# A nanobody against a DUF4160 domain, mutant by mutant

A methionine at the very start of the target chain lay at one edge of the binding site, beside a set of strands bordered by loops and short helices. The target was a DUF4160 domain-containing protein from Candidatus Methanomethylicaceae, possibly a single domain of it, and the binder was a nanobody. All structures and outcomes here came from computer prediction, and none was measured at the bench.

Target sequence: MPILYARFFLNGGDLYSKAKEVASSLNYAVASEDPGKGYIHLHKKDSGRTAHLHLYIGSGKDRGIAVEVRPGDEGLYMDYARQFIDGLKKAVG

Starting nanobody: QVQLQESGGGLVQAGGSLRLSCAASGSISFIYVAGWYRQAPGKQRELVAHSDIGGSTYYADSVKGRFTISRDNAKNTVYLQMNSLKPEDTAVYYCNALIQGGDGDIGFYWGQGTQVTVSS

Co-folded model of the target and the binder:
Amino acid sequence: MPILYARFFLNGGDLYSKAKEVASSLNYAVASEDPGKGYIHLHKKDSGRTAHLHLYIGSGKDRGIAVEVRPGDEGLYMDYARQFIDGLKKAVG
Amino acid sequence: QVQLQESGGGLVQAGGSLRLSCAASGSISFIYVAGWYRQAPGKQRELVAHSDIGGSTYYADSVKGRFTISRDNAKNTVYLQMNSLKPEDTAVYYCNALIQGGDGDIGFYWGQGTQVTVSS
Repeated sequence: MPILYARFFLNGGDLYSKAKEVASSLNYAVASEDPGKGYIHLHKKDSGRTAHLHLYIGSGKDRGIAVEVRPGDEGLYMDYARQFIDGLKKAVG
Repeated sequence: QVQLQESGGGLVQAGGSLRLSCAASGSISFIYVAGWYRQAPGKQRELVAHSDIGGSTYYADSVKGRFTISRDNAKNTVYLQMNSLKPEDTAVYYCNALIQGGDGDIGFYWGQGTQVTVSS
């Protein structure tokens, strides 16, 4: 699966809210979301194409998140998933 | 402890059909992503089919139009319907899933695999 996984320790707030803040700062729009399941679908325009990230955010103490690039898009957008994880690392601190 | 168990493999004549099942057991809140992979002798493991919680699917070009991934969330089970089977579909098939457990933690899980053999 074209998925990056990371865990964070938060000093306040929740990872779902932090992920939305990072998405906005990186110019993603929310295409759809289900906060009850910790799911967010992000997209943005990229040179005539649309980049998609799917976020899966755990509700457990481990503060886990998975960031998925669509299967088949790995060559184009896997770096976008890495940039998102890096943005989360900066925002969480 | 979440576990995945495949079933439904076997020997089948070319042109035939099989339905694989992948049952997830343990304390499960959601199956976010599920996929079927296969590995033939001497080849790398490849993604065959993928389904996400939003209902999007992906299929490898070699199986498009012949294979269908589906889910029964009430049973925590993922299926692969394989039609018009060819000898080159012979492989061990593995299911894989991204699951939120009952404790809210996310994990990746693999099944042990089920053999599919397609005779000419």

Positions were numbered sequentially along each chain, without an antibody numbering scheme. In the starting model, the nanobody's CDR1 lay against target K37 and Y56, CDR2 reached target E68 and P71, and CDR3 ran along target I3, Y5 and the stretch following Y56. All replacements were in the nanobody, and each mutant was made from and compared with the current lead, initially the starting design.

## Y to F at position 58, F to W at position 108

With these aromatic replacements in CDR2 and CDR3, computed binding went down. Binder F58 rested on target P71 as the tyrosine had, and the larger W108 added target M1 to its contact with I3. Framework L47, however, left target P71. Neither replacement could be singled out, and the starting design remained the lead.

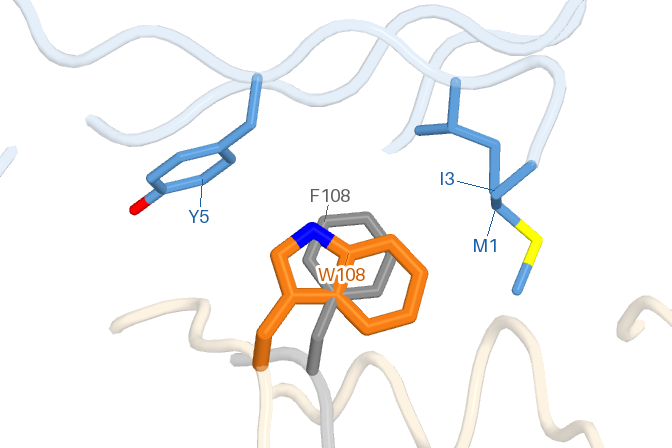
F to W at position 108 near target M1, I3 and Y5, with the old side chain gray, the new one orange and the target's residues blue. These views use one predicted model apiece and draw its polar contacts as dashes; the text counts only contacts that most of the models share.

## I to T at position 99, I to V at position 106

This pair of CDR3 replacements gave a predicted gain. Position 99 had no lasting target contact in either form. Binder V106 kept the isoleucine's packing on target Y56, I57 and G58, added G64, and exchanged packing on Y5 for a backbone hydrogen bond to it. Binder D105 also formed a salt bridge with target R7. The shorter side chain may have seated the loop better, though it was not tested alone. This mutant became the current lead.

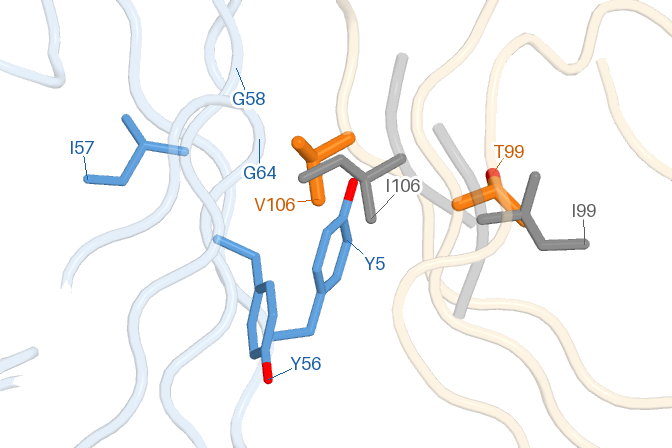
I to V at position 106 and I to T at position 99, with target Y5, Y56, I57, G58 and G64.

## V to S at position 106

Predicted affinity was far lower with serine at this CDR3 position. Binder S106 made backbone hydrogen bonds to target Y5, R7 and D62 but lost the valine's packing on Y56, I57, G58 and G64. The extra polar contacts apparently could not make up for the missing nonpolar surface, and valine stayed.

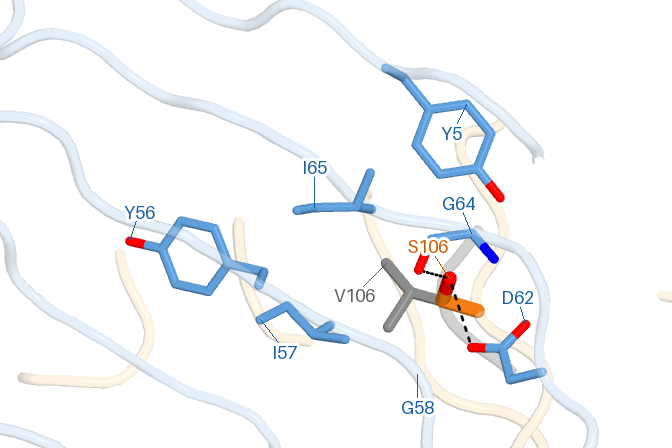
V to S at position 106, with target Y5, Y56, I57, G58, D62 and G64.

## L to Y at position 98, V to I at position 106

Enlarging both CDR3 side chains was predicted to be deleterious. Binder Y98 lay on target M1 and I3, whereas leucine had lain on Y56 and A66. Binder I106 packed on target Y5 again, without the backbone hydrogen bond. The nanobody shifted and lost its salt bridge to target R7, suggesting too much combined bulk. The pair was dropped.

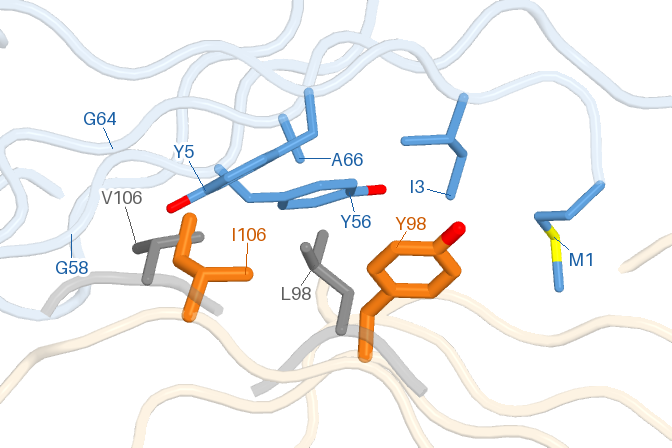
V to I at position 106 and L to Y at position 98, with target M1, I3, Y5, Y56 and A66.

## V to L at position 33, Y to R at 58, Q to V at 100, D to A at 105

Spread over all three CDRs, these replacements brought a large predicted loss. Binder L33 pressed on target M1, Y56 and E68, more contact than valine had made. But binder R58 kept target P71 without G72, V100 lost a faint contact with target G36 and K37, and A105 could not pair with target R7. Binder V106 also came off target Y56 and I57. The cause could not be isolated, and the lead was unchanged.

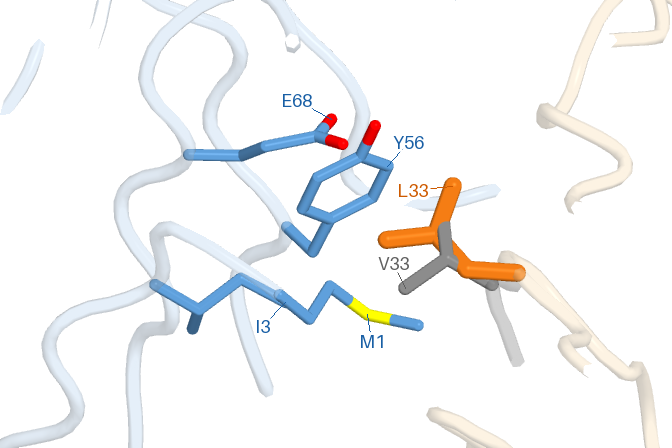
V to L at position 33, with target M1, I3, Y56 and E68.

## I to V at position 53, Y to G at position 58

The mutant with these smaller CDR2 residues scored far below the current lead. Binder I53 had packed on target Y39 and Y56, while valine only grazed K37. Glycine removed the ring that had covered target P71 and G72. The nanobody moved, and its H50 lost target E68 and P71 despite a new salt bridge from binder D52 to target R70. CDR2 probably needed some of the lost bulk, and both original residues stayed.

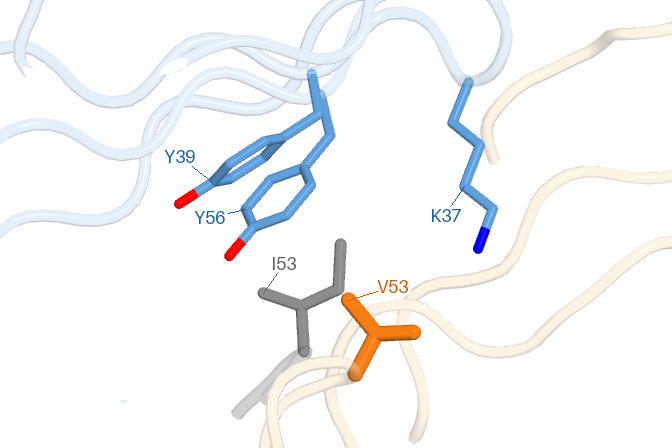
I to V at position 53, with target K37, Y39 and Y56.

## Y to W at position 32, H to Y at 50, I to S at 53, D to Q at 103

Computed binding fell with this combination. In CDR1, W32 kept the hydrogen bond to the target K37 backbone but stopped packing on that residue. In CDR2, Y50 preserved the histidine's hydrogen bond to target E68 and reached M1, while S53 lost target Y39 and Y56. Position 103 in CDR3 skimmed target S59 either way. Lost packing may have outweighed the tyrosine's additions, and the set was discarded.

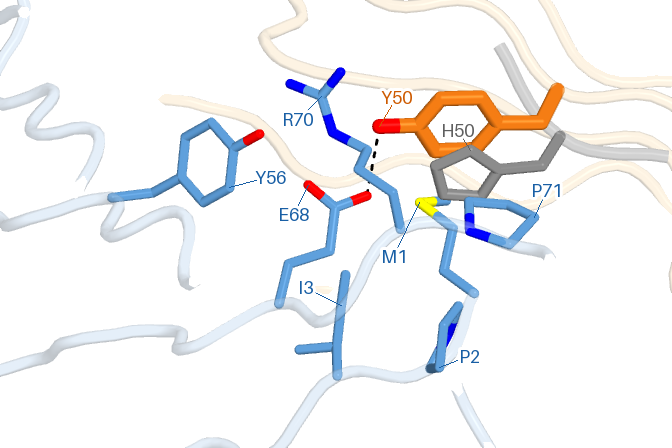
H to Y at position 50, with target M1, E68 and P71.

## Q to R at position 100

Computed binding went up with this single CDR3 replacement. Glutamine had only brushed target G36 and K37. Binder R100 packed on target K37 and hydrogen-bonded to the backbone of K37 and I57. Arginine's length and hydrogen-bond donors probably let it bridge backbone carbonyls on separate stretches of the target, even beside a lysine. The mutant took over as the current lead.

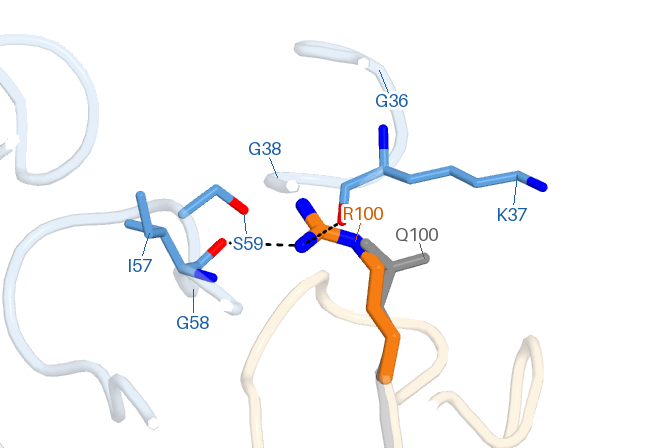
Q to R at position 100, with target G36, K37, I57 and S59.

## G to L at position 54, G to S at position 102

Replacing these glycines in CDR2 and CDR3 was predicted to be neutral. Neither position held a target contact before or after, which probably explained the tolerance. The lead stayed as it was.

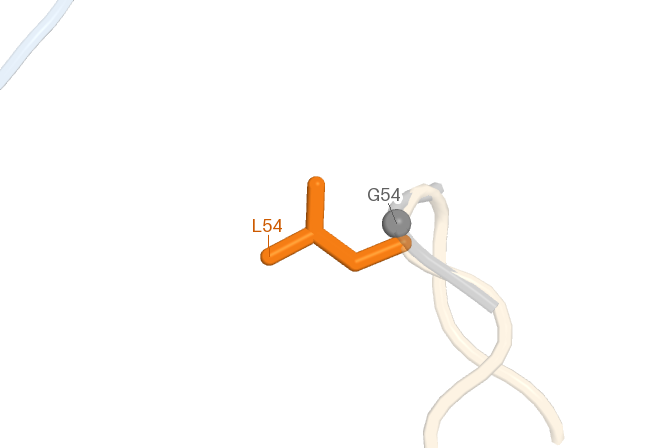
G to L at position 54, with no target residue near enough to be drawn.

## V to Y at position 33, R to E at position 100

A large predicted loss followed these CDR1 and CDR3 replacements. Binder Y33 packed on target I3 and E68, which valine had hardly reached. Binder E100 hydrogen-bonded to target S59 but gave up the bonds to the K37 and I57 backbone, as expected for a carboxylate that cannot donate to carbonyls. The bulky tyrosine may also have contributed, and neither was kept.

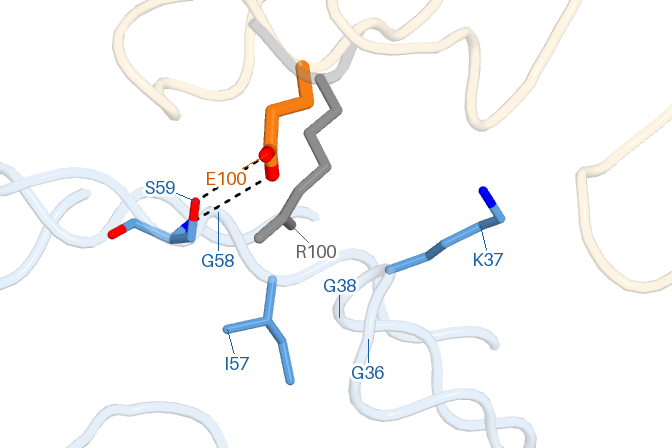
R to E at position 100, with target K37, I57 and S59.

## V to G at position 33, I to T at 53, L to K at 98, G to A at 107

Predicted affinity was much lower for this mutant. Binder G33 and A107 lost their predecessors' marginal contacts, and T53 kept target Y39 but not Y56. Binder K98 packed on target I3 and Y56 and formed a salt bridge with E68, while binder H50 lost its hydrogen bond to that glutamate. The lysine may have competed with the histidine, although the other replacements clouded the picture. The current lead was retained.

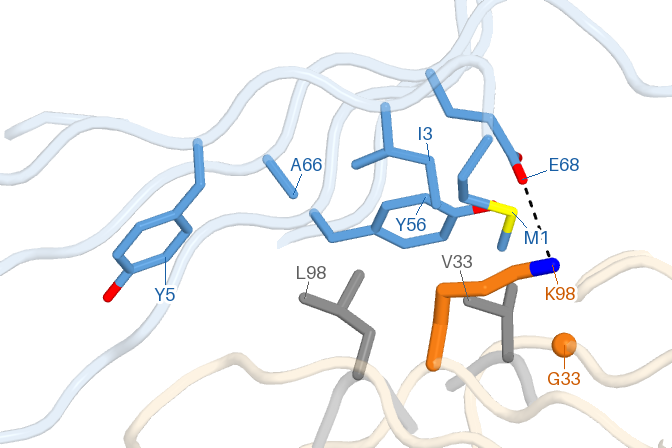
L to K at position 98 and V to G at position 33, with target I3, Y56, A66 and E68.

## F to L at position 30

Leucine at this CDR1 position scored below the current lead. It still packed on target K37, but binder I53 lost target Y39 and Y56, and binder Y58 lost target G72. The flat ring may have supported the lysine's aliphatic chain better and so steadied the neighboring loop. Phenylalanine stayed.

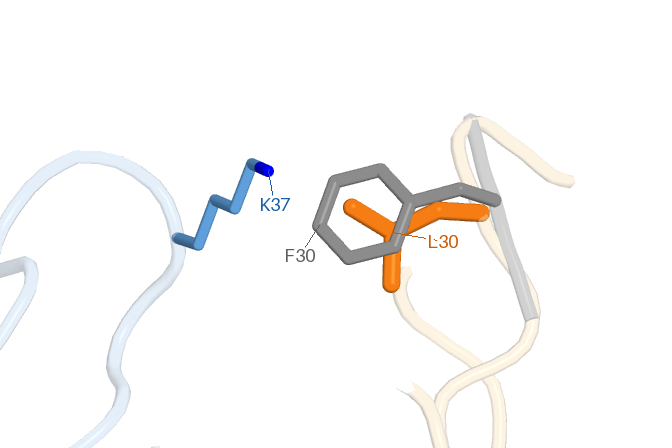
F to L at position 30, beside target K37.

## F to L at position 30, Y to W at 58, R to N at 100, D to I at 103

Together, these replacements sent computed binding sharply down. Binder L30 again met target K37, W58 covered target P71 but not G72, and I103 traded a glancing contact with target S59 for one with G60. Binder N100 lost the arginine's backbone bridge, presumably being too short. That loss plausibly added to the cost already seen for L30, and nothing was carried forward.

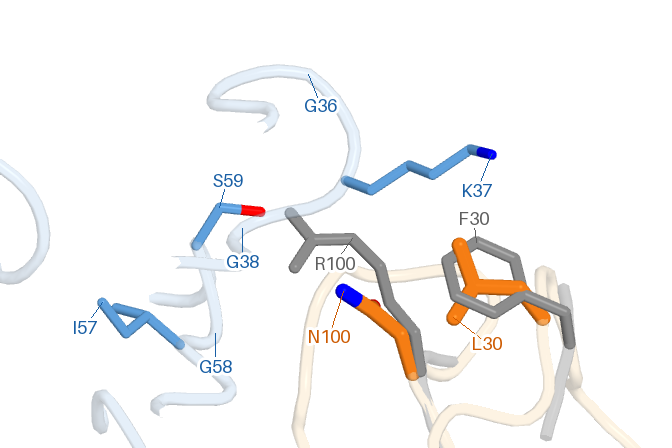
R to N at position 100 and F to L at position 30, with target G36, K37, I57 and S59.

## G to L at position 54, S to N at 56, L to V at 98, G to L at 101

This set in CDR2 and CDR3 was predicted to be beneficial. Of the replaced positions, only 98 consistently touched the target, where valine kept Y56 and A66 and added I3. Binder R100 stopped packing on target K37 but gained a hydrogen bond to S59, and binder D103 made a backbone hydrogen bond to target R63. A closer fit of the compact valine was a plausible cause, though it was never isolated. The whole set passed into the new lead.

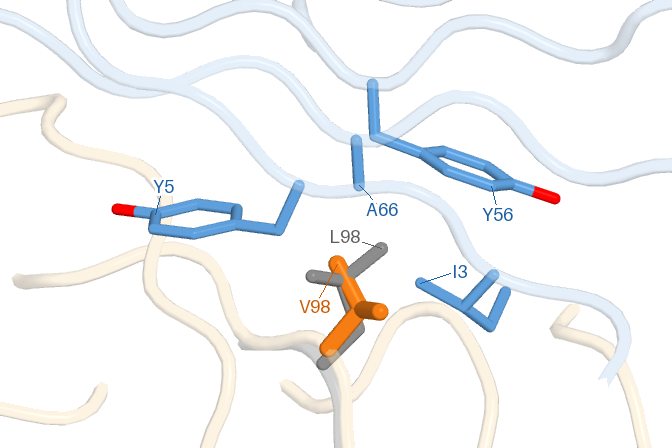
L to V at position 98, with target I3, Y5, Y56 and A66.

## F to Q at position 108

Computed binding held about level with glutamine at this CDR3 position. The ring had packed on target M1, I3 and Y5, whereas Q108 kept only Y5. Binder N96 picked up target M1, perhaps compensating. The lead kept its phenylalanine.

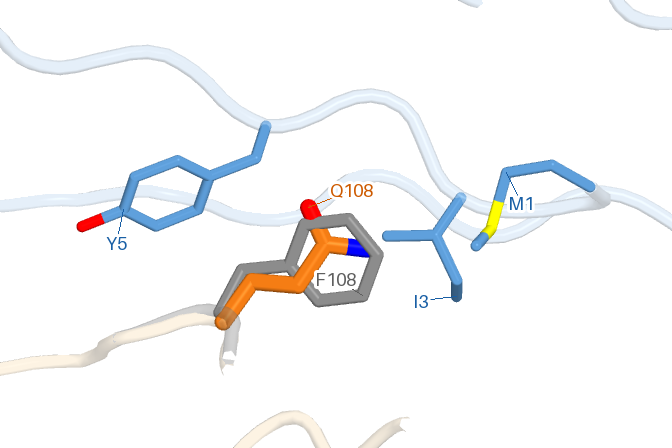
F to Q at position 108, with target M1, I3 and Y5.

## I to V at position 28, T to I at 99, L to G at 101, G to R at 102

The mutant carrying these CDR1 and CDR3 replacements scored about even with the current lead. None of the positions engaged the target in either form, though binder D103 lost its bond to target R63. Positions 99 and 101 had returned to their starting residues, hinting that the earlier gains owed more to V106 and V98. The set was not adopted.

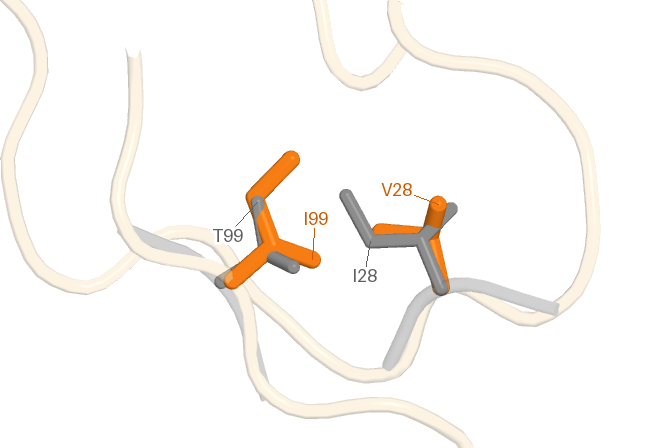
I to V at position 28 and T to I at position 99, with no target residue close enough to be drawn.

## D to G at position 105

Predicted affinity was essentially unchanged by this CDR3 replacement. Binder D105 had formed a salt bridge with target R7, packed on R63 and hydrogen-bonded to the G64 backbone, while glycine merely grazed target G58. The contacts did not explain why losing so much cost so little. Aspartate remained in the lead.

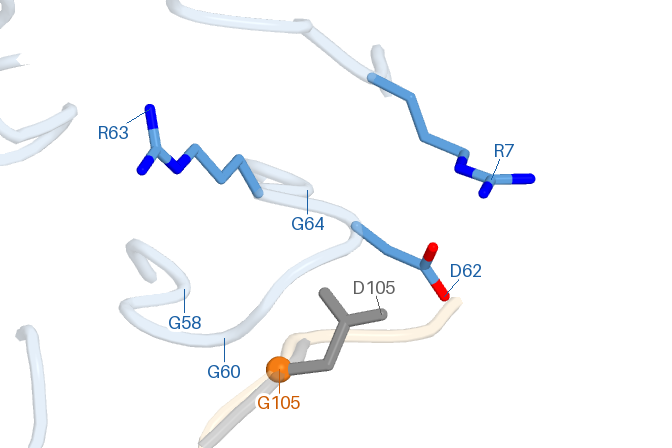
D to G at position 105, with target R7, G58, R63 and G64.

## F to A at position 108

Alanine at this CDR3 position brought no clear predicted gain or loss. Like glutamine, it kept target Y5 and gave up M1 and I3, suggesting that the ring's wider packing added little. The lead was unchanged.

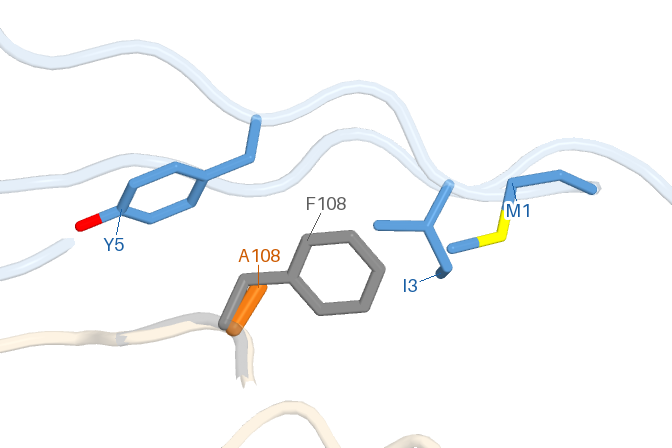
F to A at position 108, with target M1, I3 and Y5.

## The final design and what the target favored

The best design was the lead that combined L54, N56, V98, T99, R100, L101 and V106. Its predicted affinity was far higher than that of the start, and its interface was modelled with confidence.

Final nanobody: QVQLQESGGGLVQAGGSLRLSCAASGSISFIYVAGWYRQAPGKQRELVAHSDILGNTYYADSVKGRFTISRDNAKNTVYLQMNSLKPEDTAVYYCNAVTRLGDGDVGFYWGQGTQVTVSS

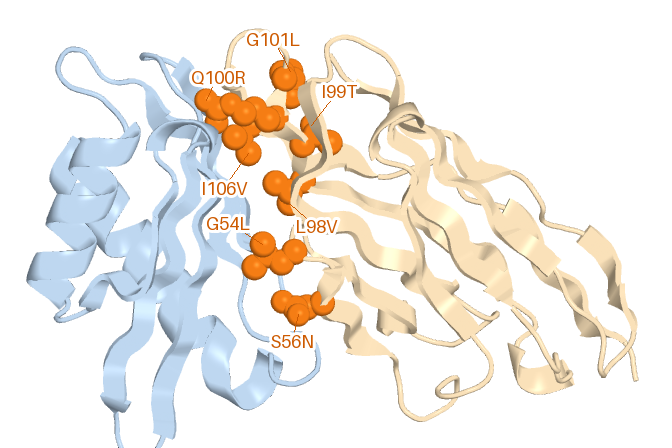
The whole final complex, with the target pale blue, the binder pale orange and the side chains that differ from the start as orange spheres.

The predictions favored a CDR3 with compact nonpolar side chains around target Y56: valine at binder position 106 against target Y56, I57 and G58 and, less certainly, valine at 98 against target I3, Y56 and A66. At binder position 100 they favored arginine, a long donor able to reach the target backbone at K37 and I57.

Around that core, phenylalanine was preferred to leucine at binder position 30, against target K37. Binder Y32 on target K37 and Y56, H50 on target E68 and P71, and Y58 on target P71 and G72 completed the modelled interface, although they were only ever replaced in combinations. Binder positions 105 and 108 tolerated much smaller residues despite their contacts.

The clearest thing to avoid was serine at 106. Mutants with a short or acidic residue at 100, tyrosine or lysine at 98, or any replacement at 33, 53 or 58 also had lower computed binding, though always alongside other changes. Added polar contacts did not rescue predicted affinity when packing was lost.